Mutating a nanobody against an actinomycete N-acetylmuramoyl-L-alanine amidase

The starting design was a 117-residue nanobody set against a mostly loop-built surface of N-acetylmuramoyl-L-alanine amidase from Actinomycetes, an enzyme of a class that cleaves bacterial cell wall. Every structure and every effect on binding described here was computed, not measured.

Target sequence: MERTTPFPSRRGLLMGTALAAVPYALFPDARAAARPQAVDHPGAAWHPASRSNYTPSNRPRAHPLHYVVVHVAQTTYSGTLSVFRNPRTKVSAHYVVRSSDGHVAQCVRETDIAWHAGNWDYNTRSIGIEHEGWASRPKYFTDAMYQRSARLTAAICARYDIPRNRAHIIGHHEVPGSDHTDPGRHWDWKRYMRLVDKYA

Starting nanobody: EVQLVESGGGLVQTGGSLRLSCTASGSISSFLFIGWYRQVPGTQYELVAGINIFGLIGYEDSVKGRFTISRDNAKNTLYLQMNSLKPEDTGMYYCAGNRPGGGPRSWGQGTQVTVSS

Predicted structure:
Amino acid sequence: MERTTPFPSRRGLLMGTALAAVPYALFPDARAAARPQAVDHPGAAWHPASRSNYTPSNRPRAHPLHYVVVHVAQTTYSGTLSVFRNPRTKVSAHYVVRSSDGHVAQCVRETDIAWHAGNWDYNTRSIGIEHEGWASRPKYFTDAMYQRSARLTAAICARYDIPRNRAHIIGHHEVPGSDHTDPGRHWDWKRYMRLVDKYA
Amino acid sequence: EVQLVESGGGLVQTGGSLRLSCTASGSISSFLFIGWYRQVPGTQYELVAGINIFGLIGYEDSVKGRFTISRDNAKNTLYLQMNSLKPEDTGMYYCAGNRPGGGPRSWGQGTQVTVSS
Repeated sequence: MERTTPFPSRRGLLMGTALAAVPYALFPDARAAARPQAVDHPGAAWHPASRSNYTPSNRPRAHPLHYVVVHVAQTTYSGTLSVFRNPRTKVSAHYVVRSSDGHVAQCVRETDIAWHAGNWDYNTRSIGIEHEGWASRPKYFTDAMYQRSARLTAAICARYDIPRNRAHIIGHHEVPGSDHTDPGRHWDWKRYMRLVDKYA
Repeated sequence: EVQLVESGGGLVQTGGSLRLSCTASGSISSFLFIGWYRQVPGTQYELVAGINIFGLIGYEDSVKGRFTISRDNAKNTLYLQMNSLKPEDTGMYYCAGNRPGGGPRSWGQGTQVTVSS
């Protein structure tokens, strides 16, 4: 059974120096510039995970990105955000997609390593997308969710030159050594991949 | 490390009932998710039913209405009441879950359920 252990977060990764990395038009409005940097996907809402639940990095420089990993949360949208916000849980993903309307939250910057795959190598080389609901209840896999998740995945693949195929866009159960079963048999991979190509 | 031990499996006729128990060596309520999995020969593990840290429950469609998952936090025990059993419910049943703090997922050793026609 593969370990699912997230790596310890580093204390003191240099949040104090982060302000120096925001020189856009050298702050024509610091409040406006403060933080479009919080989201990598336009239109996503920023709902940060605890610093204790991910590893700061400088991807893709430190670790090339090769995968998008699809997850199902086994809980509600707000419950998922709460789990990622709680520093004791030691789990996170980059994005959470709401079932009812496909609304996207971003919880971890794409340059940073979210703790989602249960396999450190895959955490370092992937973007994790969490989907509201239960893998056993296909009613949560709505058209809105498929559409908005596929648009997000297409954008990520374009951003990092990730091939749009099932070898690189995978379920959590397909991560080597995974003891997870999501997204489960009700996730319509044929539909999802068609949509990813549509939004490419 | 939290240990999980299953019991309650056995041989039963179609239409019968079994109650599986999973006793944890530590707090069962602290799991981010804990549930019952089964492995039917020739297939991957299938999540049958689970409870998340908020106490919300999900069932696989094929068992909904027939199986009931419950948790006794005082006894650190997870249960699966299985009613109206069918031959396709035959398999090895495992209790498994993940805890905060980053360790590997906890798995029991499994209990066999065999449903004869």

Residues are numbered sequentially along each chain, not by an antibody scheme. Amidase residues are marked "target", and all others belong to the binder.

In CDR1, L32 lay against target T89 and V91, and F33 against target Q74. In CDR2, N52 hydrogen-bonded to target T75 and the backbone of target Q74, F54 rested on the helix at target G79 and V83, and the Y59 backbone bonded to target S136. CDR3 met target T89 through P100, and target D179 and H180 through R105. The framework also took part: E46 and E60 formed salt bridges with target R185, Y37 touched target T181, and W107 bonded to target D179, while K64 sat near the like charge of target R137. Each variant was compared with the baseline, the best design up to that point.

1. N52T+Y59M+G103N gave a predicted loss. The variant could not be placed reliably, so its contacts were unknown. In CDR2, N52 had bonded to target Q74 and T75 and Y59 to target S136, while G103 in CDR3 had no steady partner. The shorter threonine may have missed the asparagine's hydrogen bonds, but the mutations were not separated.

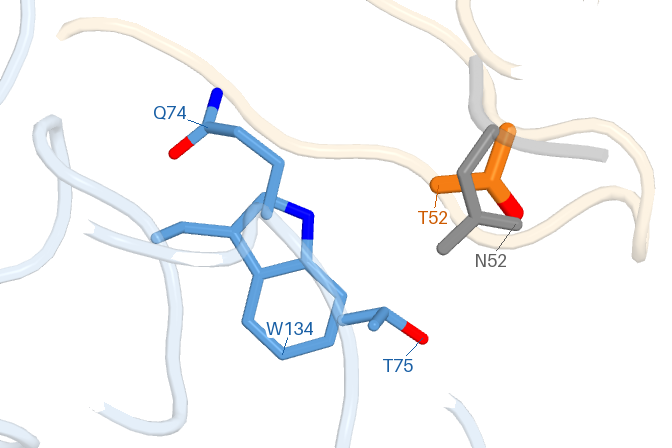
N52T laid onto the earlier design's pose near target Q74, T75 and W134, with the old side chain gray, the new one orange and target residues blue. The close-ups each come from a single predicted structure, whose polar contacts are dashed; the discussion ignores those that don't recur across predictions.

2. G101F+R105Y, both in CDR3, also came out as a predicted loss, with no dependable binding geometry. G101 had skimmed target R88, T89 and K90, and R105 had lain along target D179 and H180, bonding to the D179 backbone. A phenyl ring may have been too much for the glycine's place, though either mutation could have been responsible.

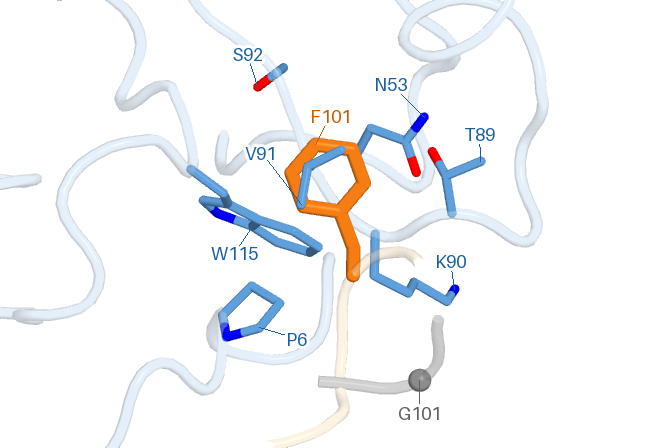
G101F laid onto the earlier design's pose, near target T89, K90 and V91.

3. Y59S alone produced a large predicted gain and became the baseline. The tyrosine's backbone hydrogen bond to target S136 disappeared, and the serine only grazed target S136 and R137. These contacts did not explain the gain. Possibly a small polar side chain let CDR2 settle more comfortably beside that loop.

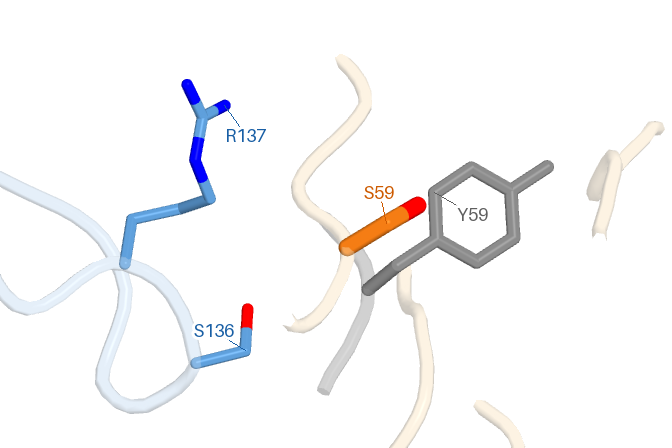
Y59S beside target S136 and R137.

4. G103Q+R105M brought a predicted gain and was carried forward. Position 103 traded a glancing contact with target P6 for one with target H180. M105 still lay against target D179 and H180, without the arginine's backbone hydrogen bond, suggesting that a long, flexible chain could serve there without a charge. Nearby, W107 gave up its packing against target D179 but bonded to that residue's backbone and reached target T181.

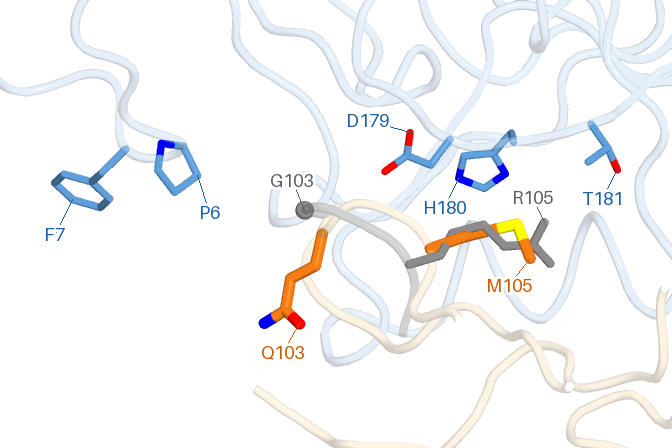
R105M and G103Q with target P6, D179, H180 and T181.

5. For N52I+G102A+M105R the result was a large predicted loss. No trustworthy pose emerged. Isoleucine could not supply the side-chain hydrogen bonds that N52 made to target Q74 and T75, a plausible cause. However, the variant also enlarged G102, which had brushed target K90, V91 and G118, and restored arginine beside target D179 and H180.

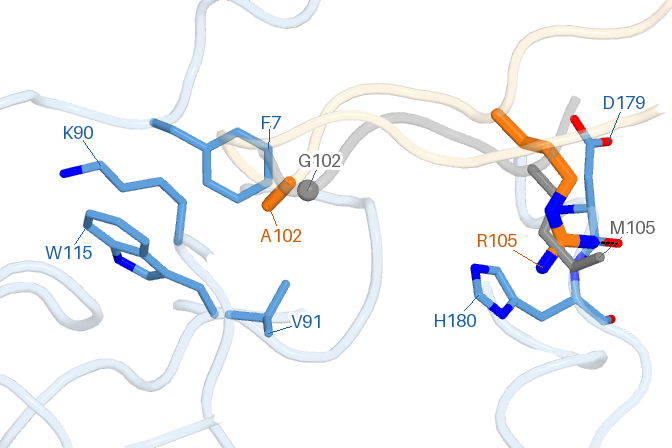
M105R and G102A with target K90, V91, D179 and H180.

6. G101T caused a large predicted loss. In the baseline, G101 made a backbone-to-backbone hydrogen bond with target T89. Threonine lost it and only lightly touched target T89 and K90, and renewed packing of W107 against target D179 did not compensate. The close approach of the two backbones probably depended on glycine's small size or flexibility, which would also fit variant 2.

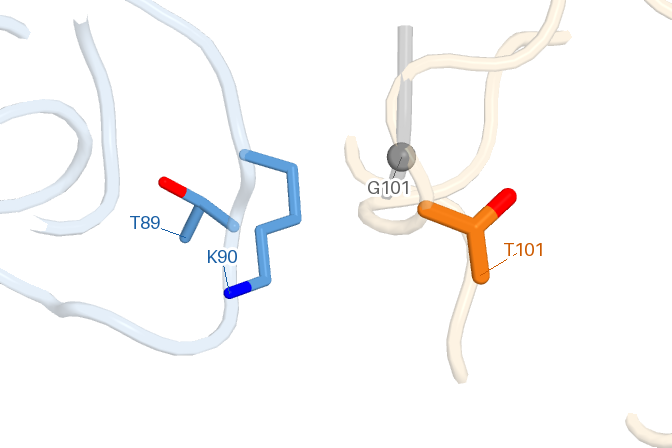
G101T next to target T89 and K90.

7. N98D likewise led to a large predicted loss. N98, in CDR3, had rested against target H180, and with aspartate the placement of the nanobody became uncertain. Because the two side chains have nearly the same shape, the new negative charge was the likely problem, perhaps through repulsion from target D179, next in the chain to H180.

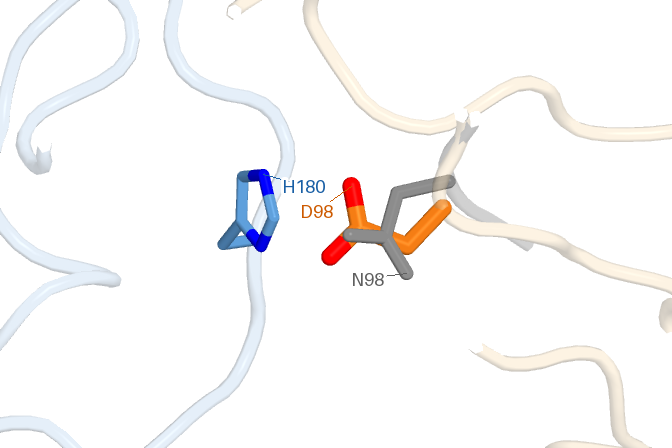
N98D laid onto the earlier design's pose, beside target H180.

8. N98R+G102W+P104R yielded a large predicted gain, and all three entered the baseline. R104 formed a salt bridge with target D179, lay against it and bonded to the backbone of target G177, where proline had made only faint contact. R98 kept target H180 and extended to target V91, while W102 just brushed target T89 and V91. The pose shifted: L32 met target V83, and the backbones of G58 and Q103 bonded to target S136 and H180, respectively. Positive charge near the acidic D179 was a reasonable explanation, but no single mutation could be credited.

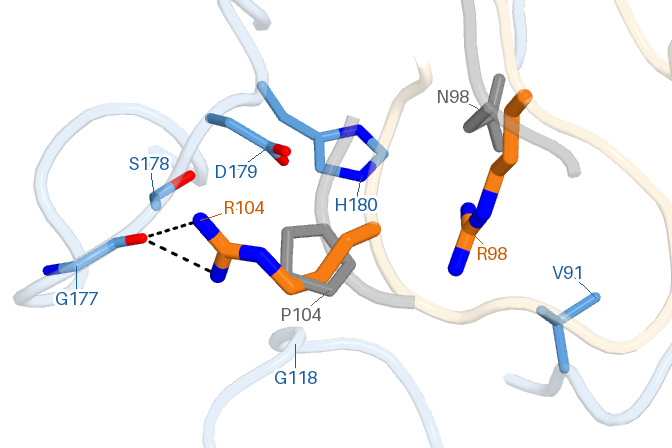
P104R and N98R with target V91, G177, D179 and H180.

9. With L56Y+G58S+R104K came a large predicted loss. In CDR2, Y56 and S58 both pressed against target W134, and S58 bonded to target S136. K104 kept the bond to target G177 but lost the salt bridge and packing with target D179, so positive charge alone may not have replaced arginine's broad guanidinium group. L32 also left target V83, and a baseline hydrogen bond from the S59 backbone to target R137 broke.

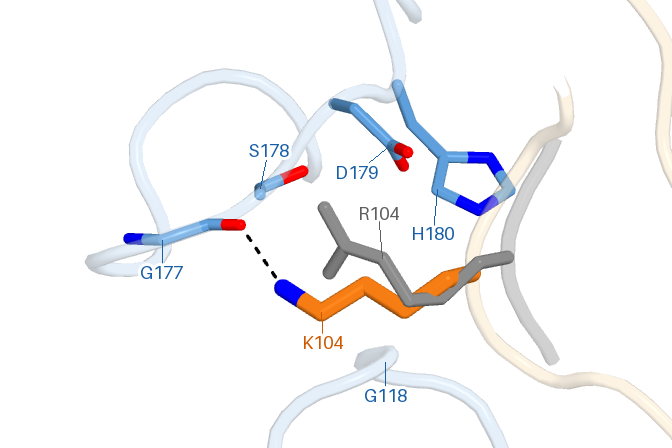
R104K with target G177, S178 and D179.

10. F54L+I57E, both in CDR2, registered a large predicted loss. F54 had sat against target G79, where the lack of a side chain leaves a flat helix surface suited to a ring, and leucine made only weak contact there. E57 came near target R137 without forming a salt bridge. Meanwhile R137 lost its hydrogen bond to S59 and its baseline salt bridge with framework D61. Either disturbance could have mattered.

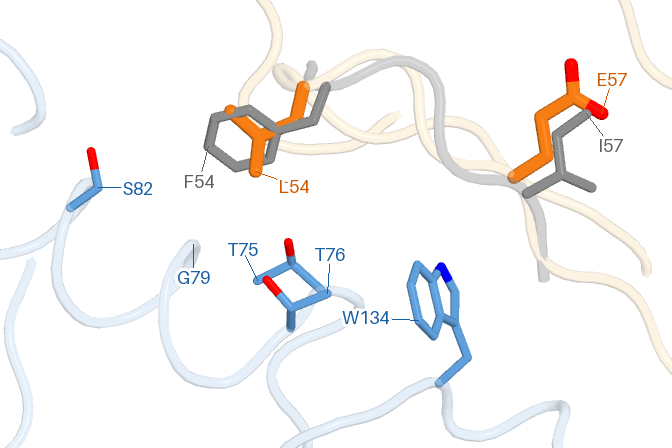
F54L and I57E with target T75, T76, G79 and W134.

11. L32F+G58T+S59G ended in a large predicted loss, and the complex had no well-defined arrangement. L32 had touched target V83, while the backbones of G58 and S59 had bonded to target S136 and R137. A branched residue followed by a flexible glycine may have reshaped this stretch of CDR2, although the larger ring at position 32 was another candidate.

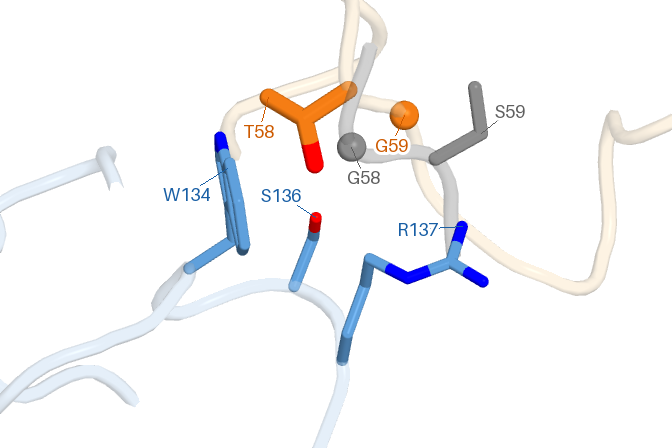
G58T and S59G near target W134, S136 and R137.

12. G50A+M105N was a large predicted loss as well, with the docking left unresolved. G50, in CDR2, had lain just within reach of target W134, so even a methyl group might have crowded it. M105 had covered target D179 and H180 and, in this baseline, bonded to D179 through its backbone. The shorter, polar asparagine may have covered that surface less well.

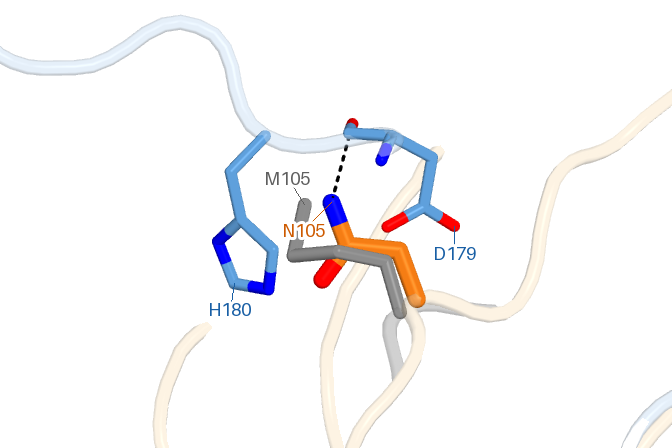
M105N beside target D179 and H180.

13. I57W+Q103H+M105H resulted in a large predicted loss. W57 hardly engaged target W134 or R137. H103 kept the backbone bond to target H180 and met target G118, but lost glutamine's hydrogen bond to the backbone of target K90. H105 and W107 each added a hydrogen bond to target D179, yet L32 lost target V83, and both L47 and G58 lost target S136. Local additions seemed to come at the cost of the wider fit.

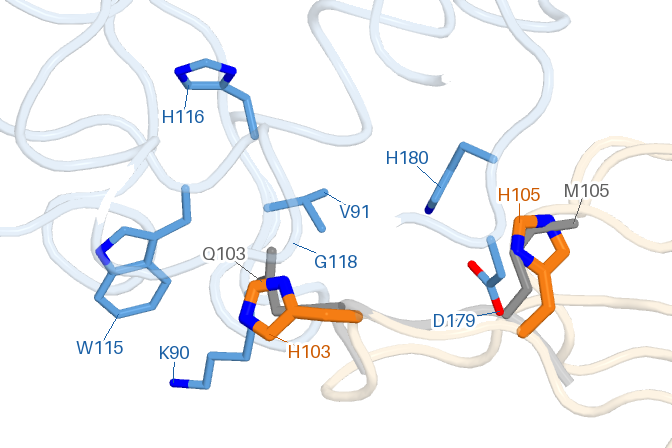
Q103H and M105H with target K90, G118, D179 and H180.

14. L32F+L56R+G101I showed a large predicted loss and could not be docked with confidence. L32 had met target V83, and L56 had grazed target T76 and W134. G101 had by now been making backbone-to-backbone bonds with both target R88 and T89. Branched isoleucine probably disrupted that pairing, as threonine had in variant 6, though the other mutations may have contributed.

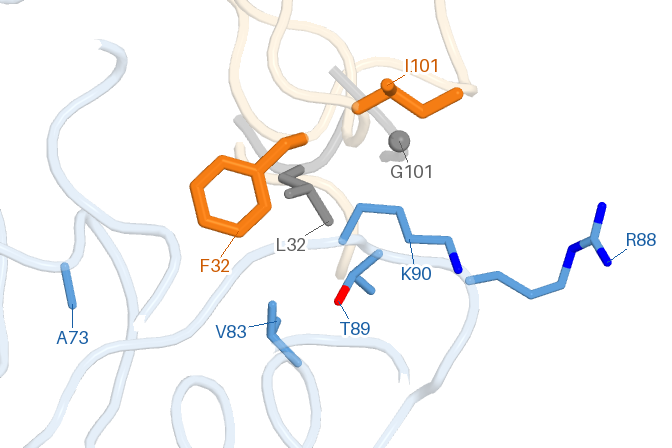
G101I and L32F with target V83, R88 and T89.

15. From G50K+G58L the outcome was a large predicted loss, again without a settled pose. Both CDR2 glycines had faced the same target loop, G50 near target W134 and G58 bonded through its backbone to target S136. Long side chains plausibly held CDR2 away from it, consistent with the other variants that enlarged either position.

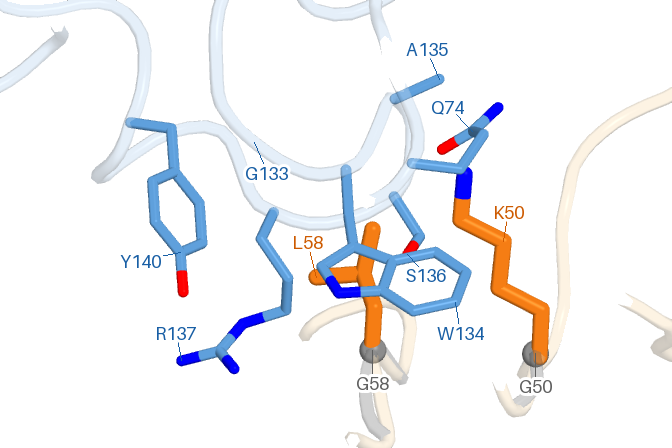
G58L and G50K laid onto the earlier design's pose, near target W134, S136 and R137.

16. L56T+G58D incurred a large predicted loss. Both new residues lay against target W134, and D58 formed a salt bridge with target R137. However, the backbone bonds from position 58 to target S136 and from S59 to target R137 vanished, as did the contacts of L32 with target V83 and L47 with target S136. The charge pair apparently could not make up for the close fit that glycine allowed.

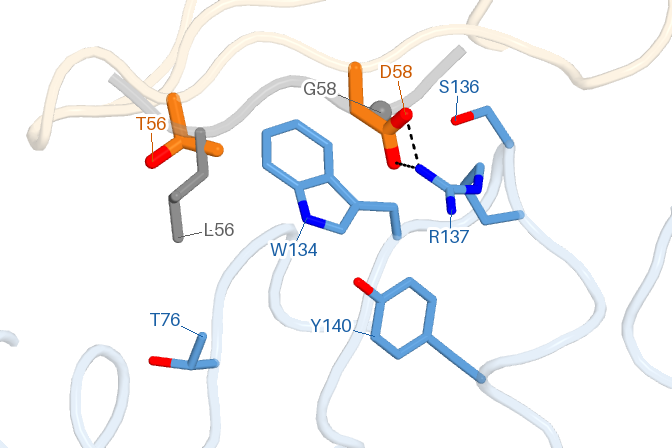
G58D and L56T with target W134, S136 and R137.

17. S59Y+R98E+Q103G returned a large predicted loss. Y59 lacked serine's backbone bond to target R137, E98 kept target H180 but no longer reached target V91, and G103 lost the bond to target K90. The contacts of L32 with target V83 and G58 with target S136 also went, along with R104's packing against target D179. The result agreed with variants 3 and 7, which had separately favored serine over tyrosine at 59 and disfavored an acid at 98.

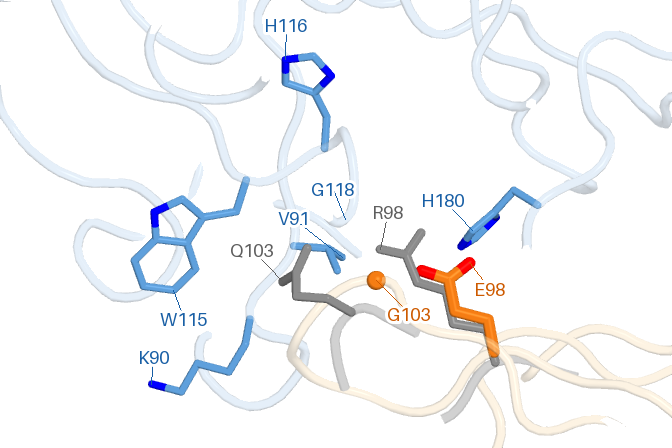
Q103G and R98E with target K90, V91 and H180.

The best design overall was variant 8, carrying Y59S+N98R+G102W+G103Q+P104R+R105M. It showed a large predicted gain over the start, and its interface was modelled with confidence.

Final nanobody: EVQLVESGGGLVQTGGSLRLSCTASGSISSFLFIGWYRQVPGTQYELVAGINIFGLIGSEDSVKGRFTISRDNAKNTLYLQMNSLKPEDTGMYYCAGRRPGWQRMSWGQGTQVTVSS

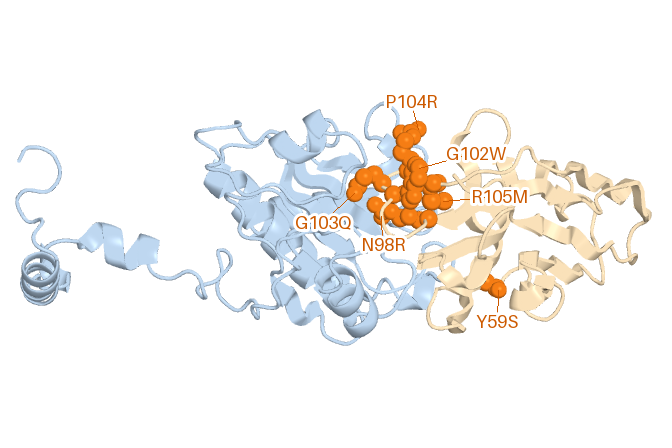
The whole final complex, with the target pale blue, the binder pale orange and the side chains that differ from the start as orange spheres.

Against this target, the predictions favored a CDR3 that spans two loops. On one side, glycine at 101 paired with the backbone of target R88 and T89. On the other, arginine at 104 engaged target G177 and D179, and a long, flexible methionine at 105 covered target D179 and H180. Between them, arginine at 98 reached target V91 and H180, and glutamine at 103 linked target K90 and H180. These preferences, apart from the glycine, came from combined mutations, and W102 was accommodated without a clear role.

In CDR2, the predictions favored small residues facing target W134, S136 and R137: glycine at 50 and 58, and serine at 59. The best design also kept the hydrogen-bonding amide of N52 at target Q74 and T75, the ring of F54 over target G79, and CDR1's L32 against target V83. Framework acids E46, E60 and D61 met target R185 and R137, though none was varied.

The clearest things to avoid, by these predictions, were a side chain at 101, an acid at 98 and tyrosine at 59. Variants that enlarged 50 or 58 also fared poorly, and new side-chain contacts did not help where they came at the expense of backbone hydrogen bonds.